# Side-chain preferences in a minibinder for cytochrome c

The target is cytochrome c from Chromatiales, possibly a single domain of it.

Target sequence: MRLSMLVILMGLCVLPAQAQPPAPPPDHRQMVEMPELQRELLRQEMQEHLIAYQRILDHLSRGEIAEAGDFAEQTMGVSTMGKHREITQGMGPGRFMPAGMRQMAFTMHETASEFAQVAQEEDMPKALRALHELTSTCVGCHMSFRTR

Starting minibinder: MDEWLEAALEIKDFIKKNGGKITKKQAKELVKKYKKYIKDPEYRKFYRRMLANFPKSVINKILNA

Here is the predicted structure of the unmutated complex.
Amino acid sequence: MRLSMLVILMGLCVLPAQAQPPAPPPDHRQMVEMPELQRELLRQEMQEHLIAYQRILDHLSRGEIAEAGDFAEQTMGVSTMGKHREITQGMGPGRFMPAGMRQMAFTMHETASEFAQVAQEEDMPKALRALHELTSTCVGCHMSFRTR
Amino acid sequence: MDEWLEAALEIKDFIKKNGGKITKKQAKELVKKYKKYIKDPEYRKFYRRMLANFPKSVINKILNA
């Protein structure tokens, strides 16, 4: 009688405990809440910016410094701000960012435009210093905020 | 929302919807409530960058409205 009860209890205990994955490491970044549309638009824009950064480096590796600057303005510069306003009826991702995140996003766009202006001087060391400032804005925001 | 940034985005939206063009009269009406930013040298630099993809005549109509 006691052995049969132990077998049943062992069978019941096996099923639920084996489904749990290990807990992920802690994430100390600030979670940012936004609607699904704005979150997806921001995610796509972050991918576009990473691709753009790759293209900027390609231009620089070819000695095409002014072209790298023109491309940076067209893809990341201040002139690209508000690109989602039509599809979101004025409610772009920036409206849902905390003030600190929104300021860092603005600084990224401004630093990209500054790189674009510096690049017109055709001075590679100076252009790389300006590109490093742009890179620092990317790192700063990505080390501080998350959307999932 | 920062008012100076919202002003920039509204100006940009208007010019886009207006086919990339603006008259002197339209520019004066559009910037009427934002004149304190349009007159400030630091904000003018920002607005010039924000509007850089429009023709210079359009940019100058905004900044000199």

All structures here are computed, and every effect on binding is a prediction that has not been tested by experiment.

## Binder position 50

Trial 1 makes the mutation M50L in the binder's third helix. The starting design has no reliable placement on the target, so Met50 has no known contacts. The modelled interaction gets much stronger, and the variant becomes the best design so far. Leu50 rests against target Val78, and its branched, less flexible side chain probably fits that small nonpolar surface better than methionine.

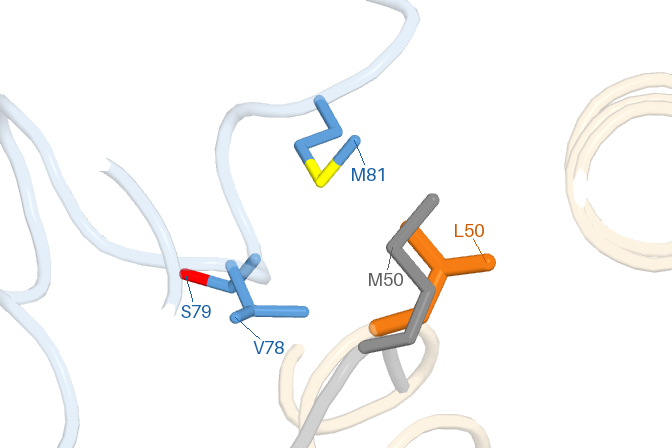
M50L is shown near target Val78, Ser79 and Met81, with the old side chain in gray, the new one in orange and target residues in blue. Only one of the repeated predictions is pictured each time, with dashes for its possible hydrogen bonds; the text goes by what most predictions agree on, which may be fewer bonds.

## The amino terminus and the first helix

Trial 2 introduces E6Q in the first helix, where Glu6 forms salt bridges with target Arg85 and Arg95. The modelled interaction becomes far weaker, and the mutation is dropped. The binder no longer docks convincingly. Glutamine keeps nearly the same shape without the charge, which suggests that these arginines need an acidic partner.

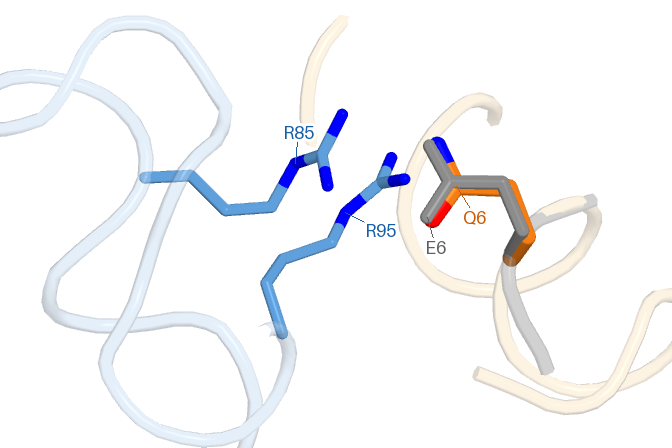
E6Q is shown with target Arg85 and Arg95.

Trial 3 combines M1Q and L5I. Met1, in the terminal loop, lies against target Arg95, and Leu5 against target Met81. The pair strengthens the modelled interaction, and both are carried forward. Gln1 hydrogen-bonds to target Arg102, while Ile5 packs against target Phe106. Either the polar contact or the rearranged nonpolar packing could account for the gain.

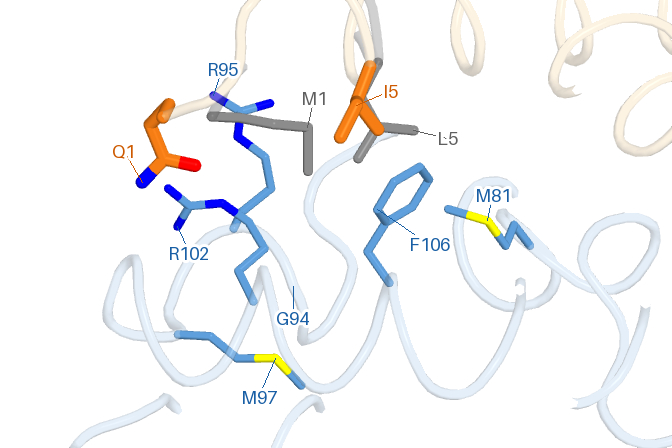
M1Q and L5I are shown among target residues including Met81, Arg95, Arg102 and Phe106.

In trial 4, I5S replaces the isoleucine that leans on target Phe106. The result is a much weaker modelled interaction, so Ile5 stays. Ser5 only grazes the ring, and is probably too small and polar to cover it.

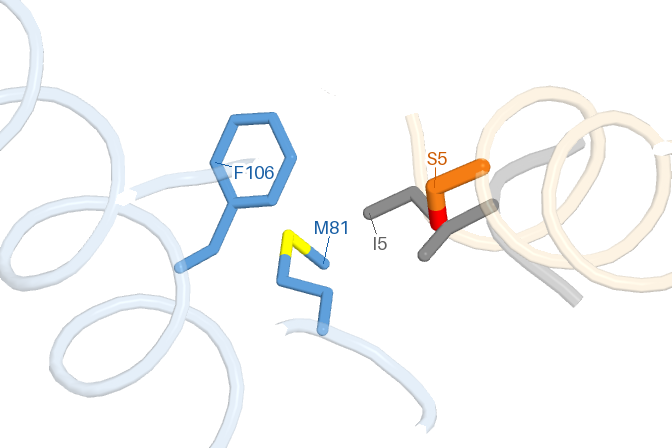
I5S is shown beside target Met81 and Phe106.

Trial 5 pairs I5A with E42L, changing the same contact with target Phe106 and a third-helix glutamate that has no lasting contact. Again the modelled interaction weakens sharply, and neither is kept. No dependable pose emerges. Lost bulk at position 5 would agree with the serine result, although Leu42 may contribute.

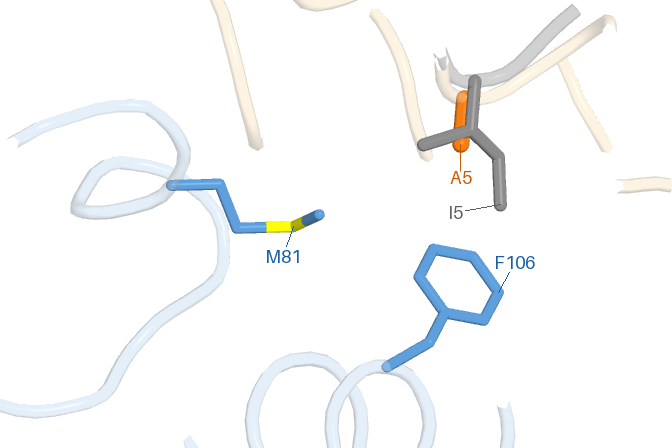
I5A is laid onto the earlier design's pose, near target Met81 and Phe106.

Trial 6 applies E6M and E42I. Glu6 pairs with target Arg85 and Arg95 and also packs against the latter, whereas Glu42 has no regular partner. The modelled interaction is far weaker, and the variant is set aside. Its placement is uncertain. Methionine cannot form salt bridges, a likely cause, but the effect of Ile42 is not separated.

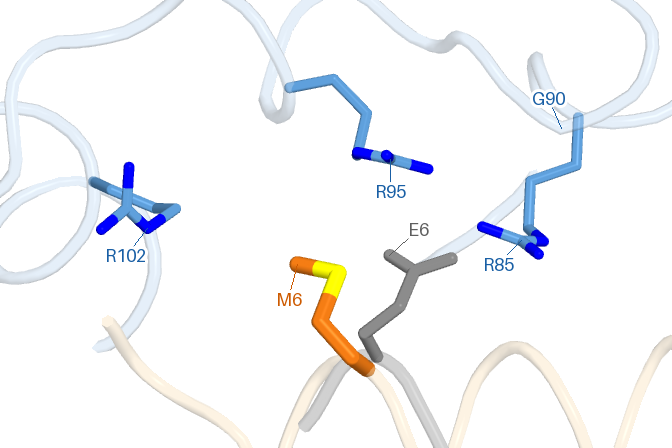
E6M is laid onto the earlier design's pose, with target Arg85, Arg95 and Arg102.

Trial 7 tests D2P, at a loop residue that only brushes target Arg102. A large weakening of the modelled interaction follows, and Asp2 is retained. The variant has no trustworthy pose, which so slight a contact does not readily explain. Proline may constrain the backbone leading into the helix, or the acidic charge may matter at a distance.

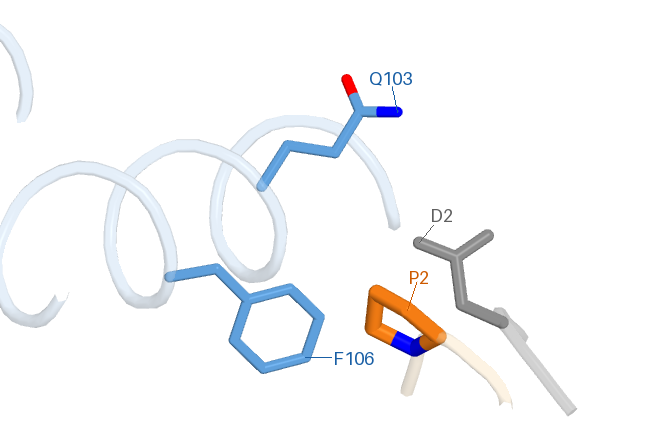
D2P is shown near target Gln103 and Phe106.

Trial 8 makes D2E and E6I, altering the light touch on target Arg102 and the salt bridges to target Arg85 and Arg95. The modelled interaction gets much weaker, and both are discarded. The binder again lacks a settled position. Because D2E preserves its charge, the loss of Glu6 is the more plausible cause.

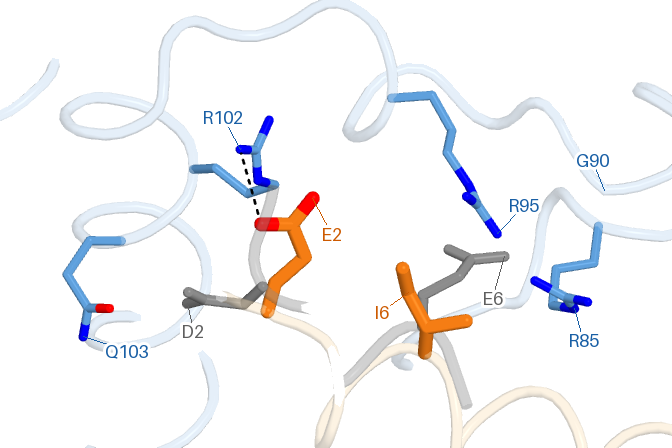
E6I and D2E are shown with target residues including Arg85, Arg95 and Arg102.

## The third helix and the edges of the interface

Trial 9 introduces F46L in the third helix, where Phe46 packs against target Val78, Met81 and Phe106. This greatly weakens the modelled interaction, so the phenylalanine remains. With Leu46, the complex cannot be modelled with confidence. Leucine is also hydrophobic, so the broad aromatic ring seems to be needed to span this patch.

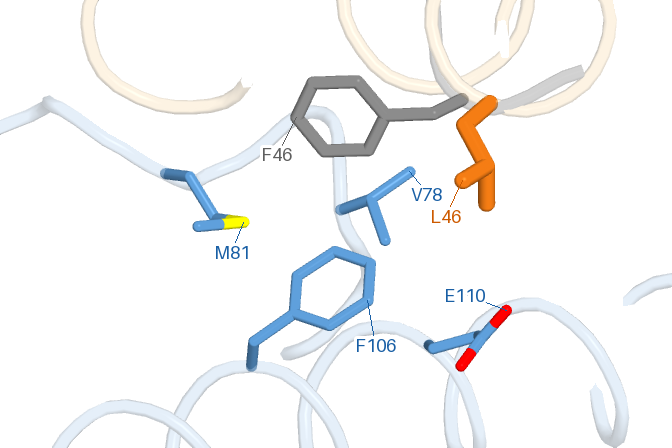
F46L is shown with target Val78, Met81, Phe106 and Glu110.

Trial 10 combines A8G in the first helix with A52K in the loop after the third. Neither alanine touches the target consistently. The modelled interaction gets stronger, and this variant takes over as the best design so far. Gly8 remains out of contact, while Lys52 lies against target Glu73. A long, positive side chain should suit that acidic neighbour, but no salt bridge is seen, and a contribution from Gly8 cannot be excluded.

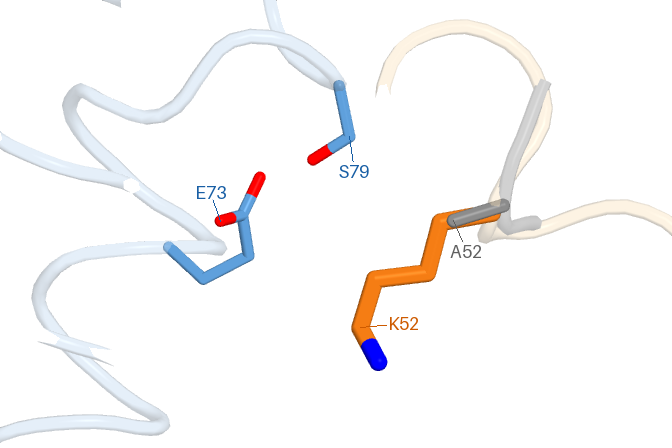
A52K is shown near target Glu73 and Ser79.

Trial 11 makes W4Y and Y43K. Trp4 rests on target Phe106, and Tyr43 has no steady partner. The modelled interaction is essentially unchanged, and the mutations are not adopted. Tyr4 still meets Phe106 and Lys43 stays clear of the target, suggesting that another aromatic ring can serve at position 4.

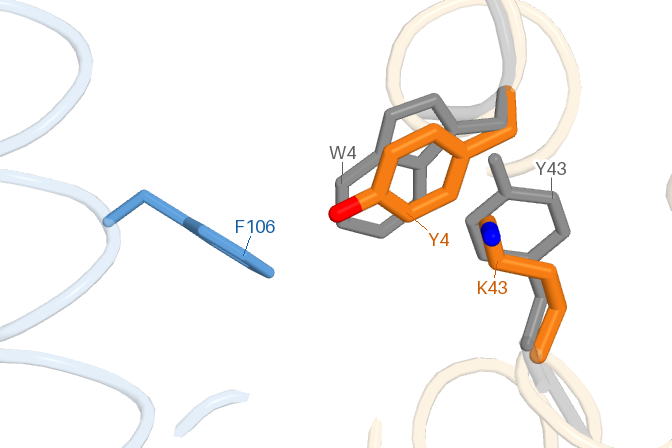
W4Y and Y43K are shown with target Phe106.

Trial 12 places N60D and L63F in the fourth helix, where neither original residue engages the target. The modelled interaction holds about level, leaving the best design so far in place. The new side chains also make no stable contact, which probably explains the tolerance. Binder Lys52 additionally touches target Ser79, without evident benefit.

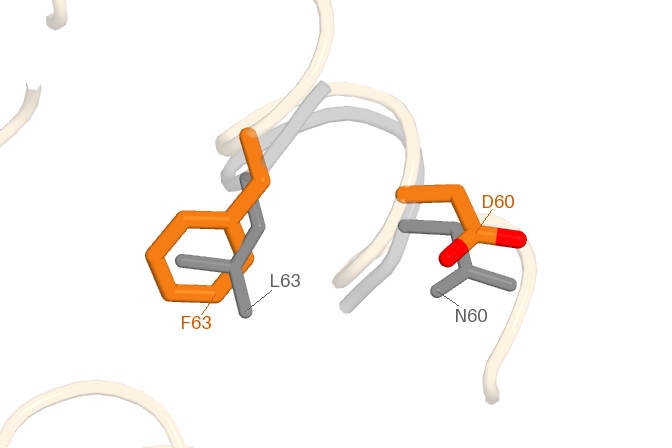
N60D and L63F are shown, with no target residue close enough to be drawn.

## The target-facing side of the first helix and its leading loop

Trial 13 applies E6S to the glutamate that bridges target Arg85 and Arg95. The modelled interaction becomes much weaker, and Glu6 is kept. Ser6 has no persistent contact, presumably lacking both the reach and the charge to hold the arginines.

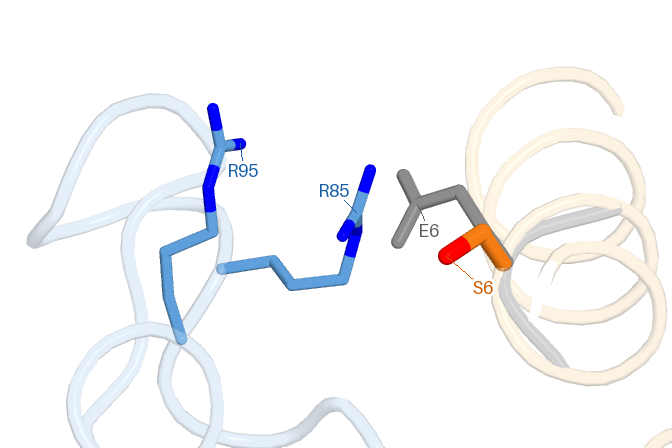
E6S is shown with target Arg85 and Arg95.

In trial 14, L9V shortens a side chain that packs against target Met81 and Arg85. The modelled interaction weakens, so the mutation is left behind. Val9 keeps Arg85 but loses Met81, and a new contact between binder Lys52 and target Ser79 does not compensate. Leucine's extra length appears necessary to reach the methionine.

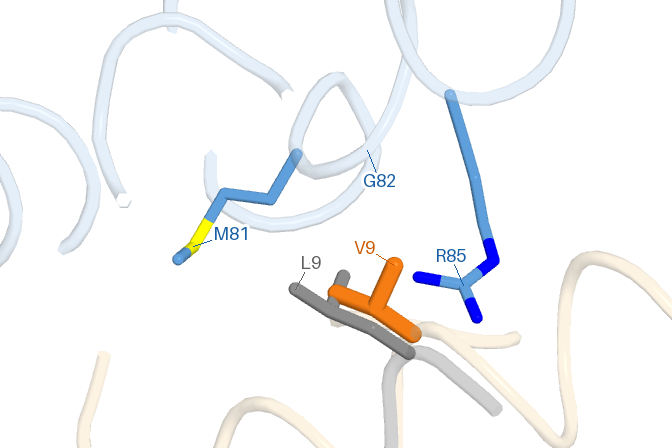
L9V is shown beside target Met81, Gly82 and Arg85.

Trial 15 combines Q1D and D2A. In the best design so far, Gln1 only skims target Arg95 and Arg102, and Asp2 skims Arg102. The outcome is a weaker modelled interaction, and neither is carried forward. Asp1 gains a salt bridge to Arg102, but Ala2 makes no steady contact, and binder Asp13 loses its packing and salt bridge with target Arg85. Moving the charge may shift the helix, trading one pairing for a more useful one further along.

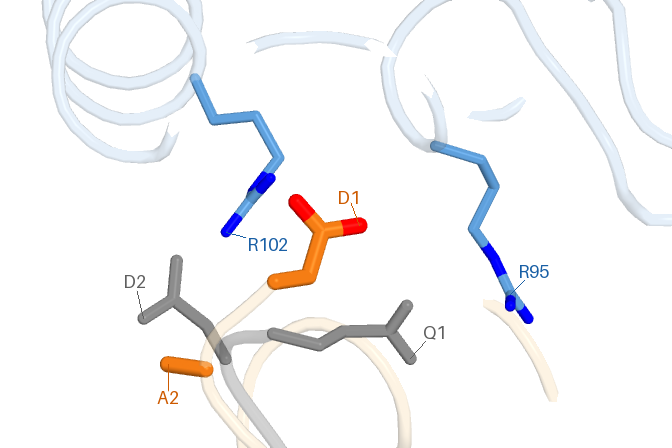
Q1D and D2A are shown with target Arg95 and Arg102.

Trial 16 makes I5V and L9Q, where Ile5 contacts target Phe106 and Leu9 contacts target Met81 and Arg85. The modelled interaction gets far weaker, and both originals stay. Val5 still meets Phe106, as binder Gln1 now does, but Gln9 retains only Arg85. Losing Met81 echoes L9V, and either the polar glutamine or the smaller valine could deepen the cost.

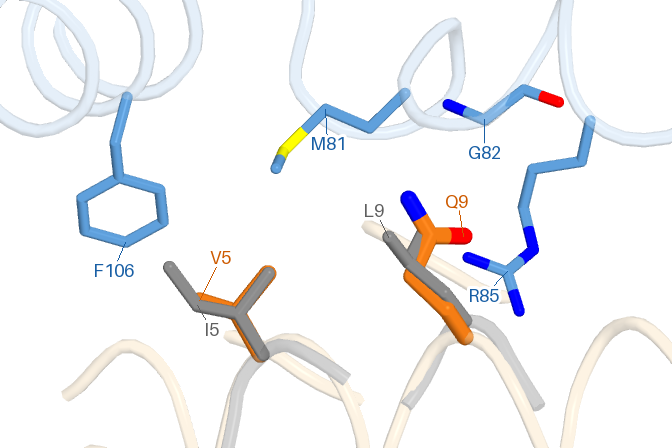
L9Q and I5V are shown with target Met81, Gly82, Arg85 and Phe106.

Trial 17 introduces E6W and L9D, replacing the salt bridges to target Arg85 and Arg95 and the packing on target Met81 and Arg85. A much weaker modelled interaction results, and the pair is rejected. No credible pose remains. An acid at position 9 apparently cannot stand in for Glu6, and it probably suits the nonpolar Met81 poorly.

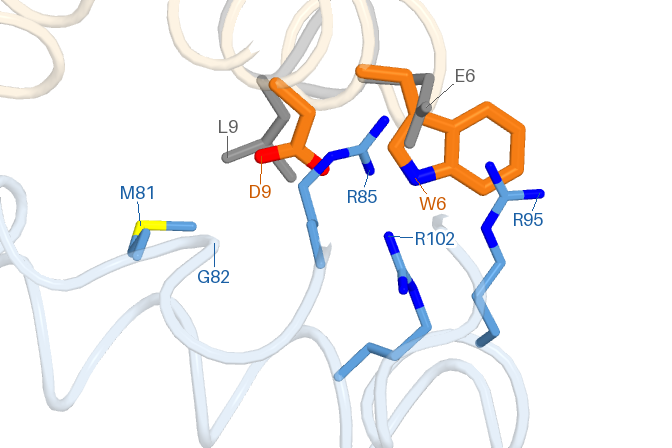
E6W and L9D are laid onto the earlier design's pose, near target residues including Met81, Arg85 and Arg95.

Trial 18 pairs W4M with K12F. Trp4 packs on target Phe106, and Lys12 hydrogen-bonds to the backbone of target Ser79 and Met81. The modelled interaction is greatly weakened, and neither mutation is kept. Met4 still touches Phe106, but Phe12 has no stable contact. New contacts from binder Gln1, Lys16 and Lys52 to target Phe106, Glu86 and Ser79, respectively, do not offset the change. The lost backbone hydrogen bonds are a likely cause, though removing the ring at position 4 may also count.

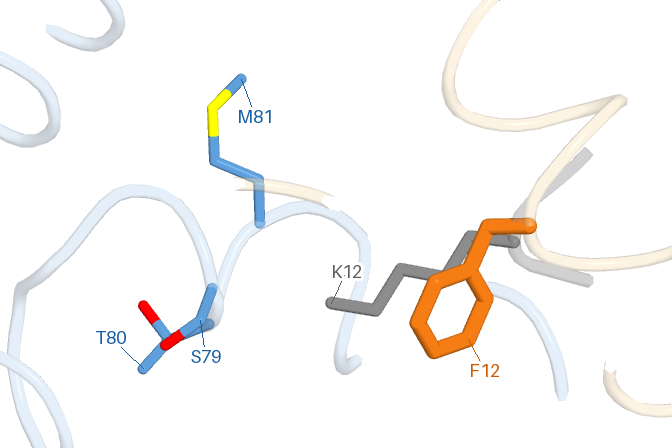
K12F is shown near target Ser79, Thr80 and Met81.

## What the target wants from a binder

The best design overall comes from trial 10 and carries M1Q, L5I, A8G, M50L and A52K. It has a confidently predicted interface, and its modelled interaction is far stronger than that of the starting design.

Final sequence: QDEWIEAGLEIKDFIKKNGGKITKKQAKELVKKYKKYIKDPEYRKFYRRLLKNFPKSVINKILNA

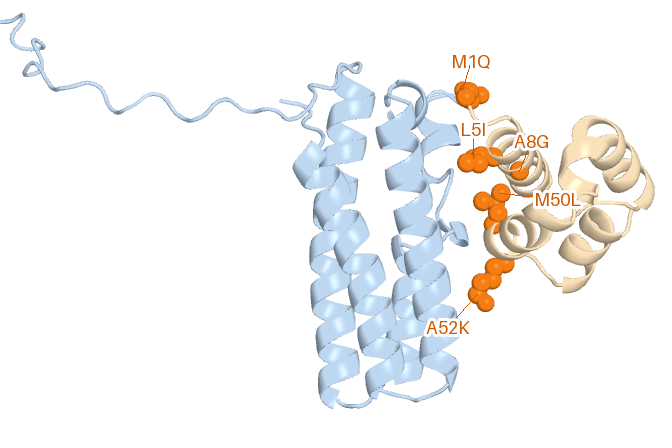
The final complex is shown with the target in pale blue, the binder in pale orange and the side chains that differ from the start as orange spheres.

The predictions favor a binder whose first and third helices cover the nonpolar patch of target Val78, Met81 and Phe106. Binder Phe46 spans the patch, Leu50 sits on Val78, and Leu9 reaches Met81. Phe106 is met by a bulky aliphatic residue at position 5, here isoleucine, and by a ring at position 4, where tryptophan and tyrosine both appear acceptable.

Around this core, the predictions favor complementary polar groups. Binder Glu6 pairs with target Arg85 and Arg95, Asp13 with Arg85, and Lys12 with the backbone of target Ser79 and Met81. Binder Lys45 and Arg49 form salt bridges with target Glu114, and Arg49 also hydrogen-bonds to target Gln117, although neither position was varied. Lys52 beside target Glu73 is a plausible addition at the edge.

The changes to avoid, on these predictions, are loss of the charge at binder position 6, small or polar residues at 5 and 9, leucine in place of the ring at 46, and proline at 2. Replacing Lys12 also looks risky, while positions 43, 60 and 63 seem more forgiving. An added contact, even a salt bridge, need not strengthen the modelled interaction when established ones are lost.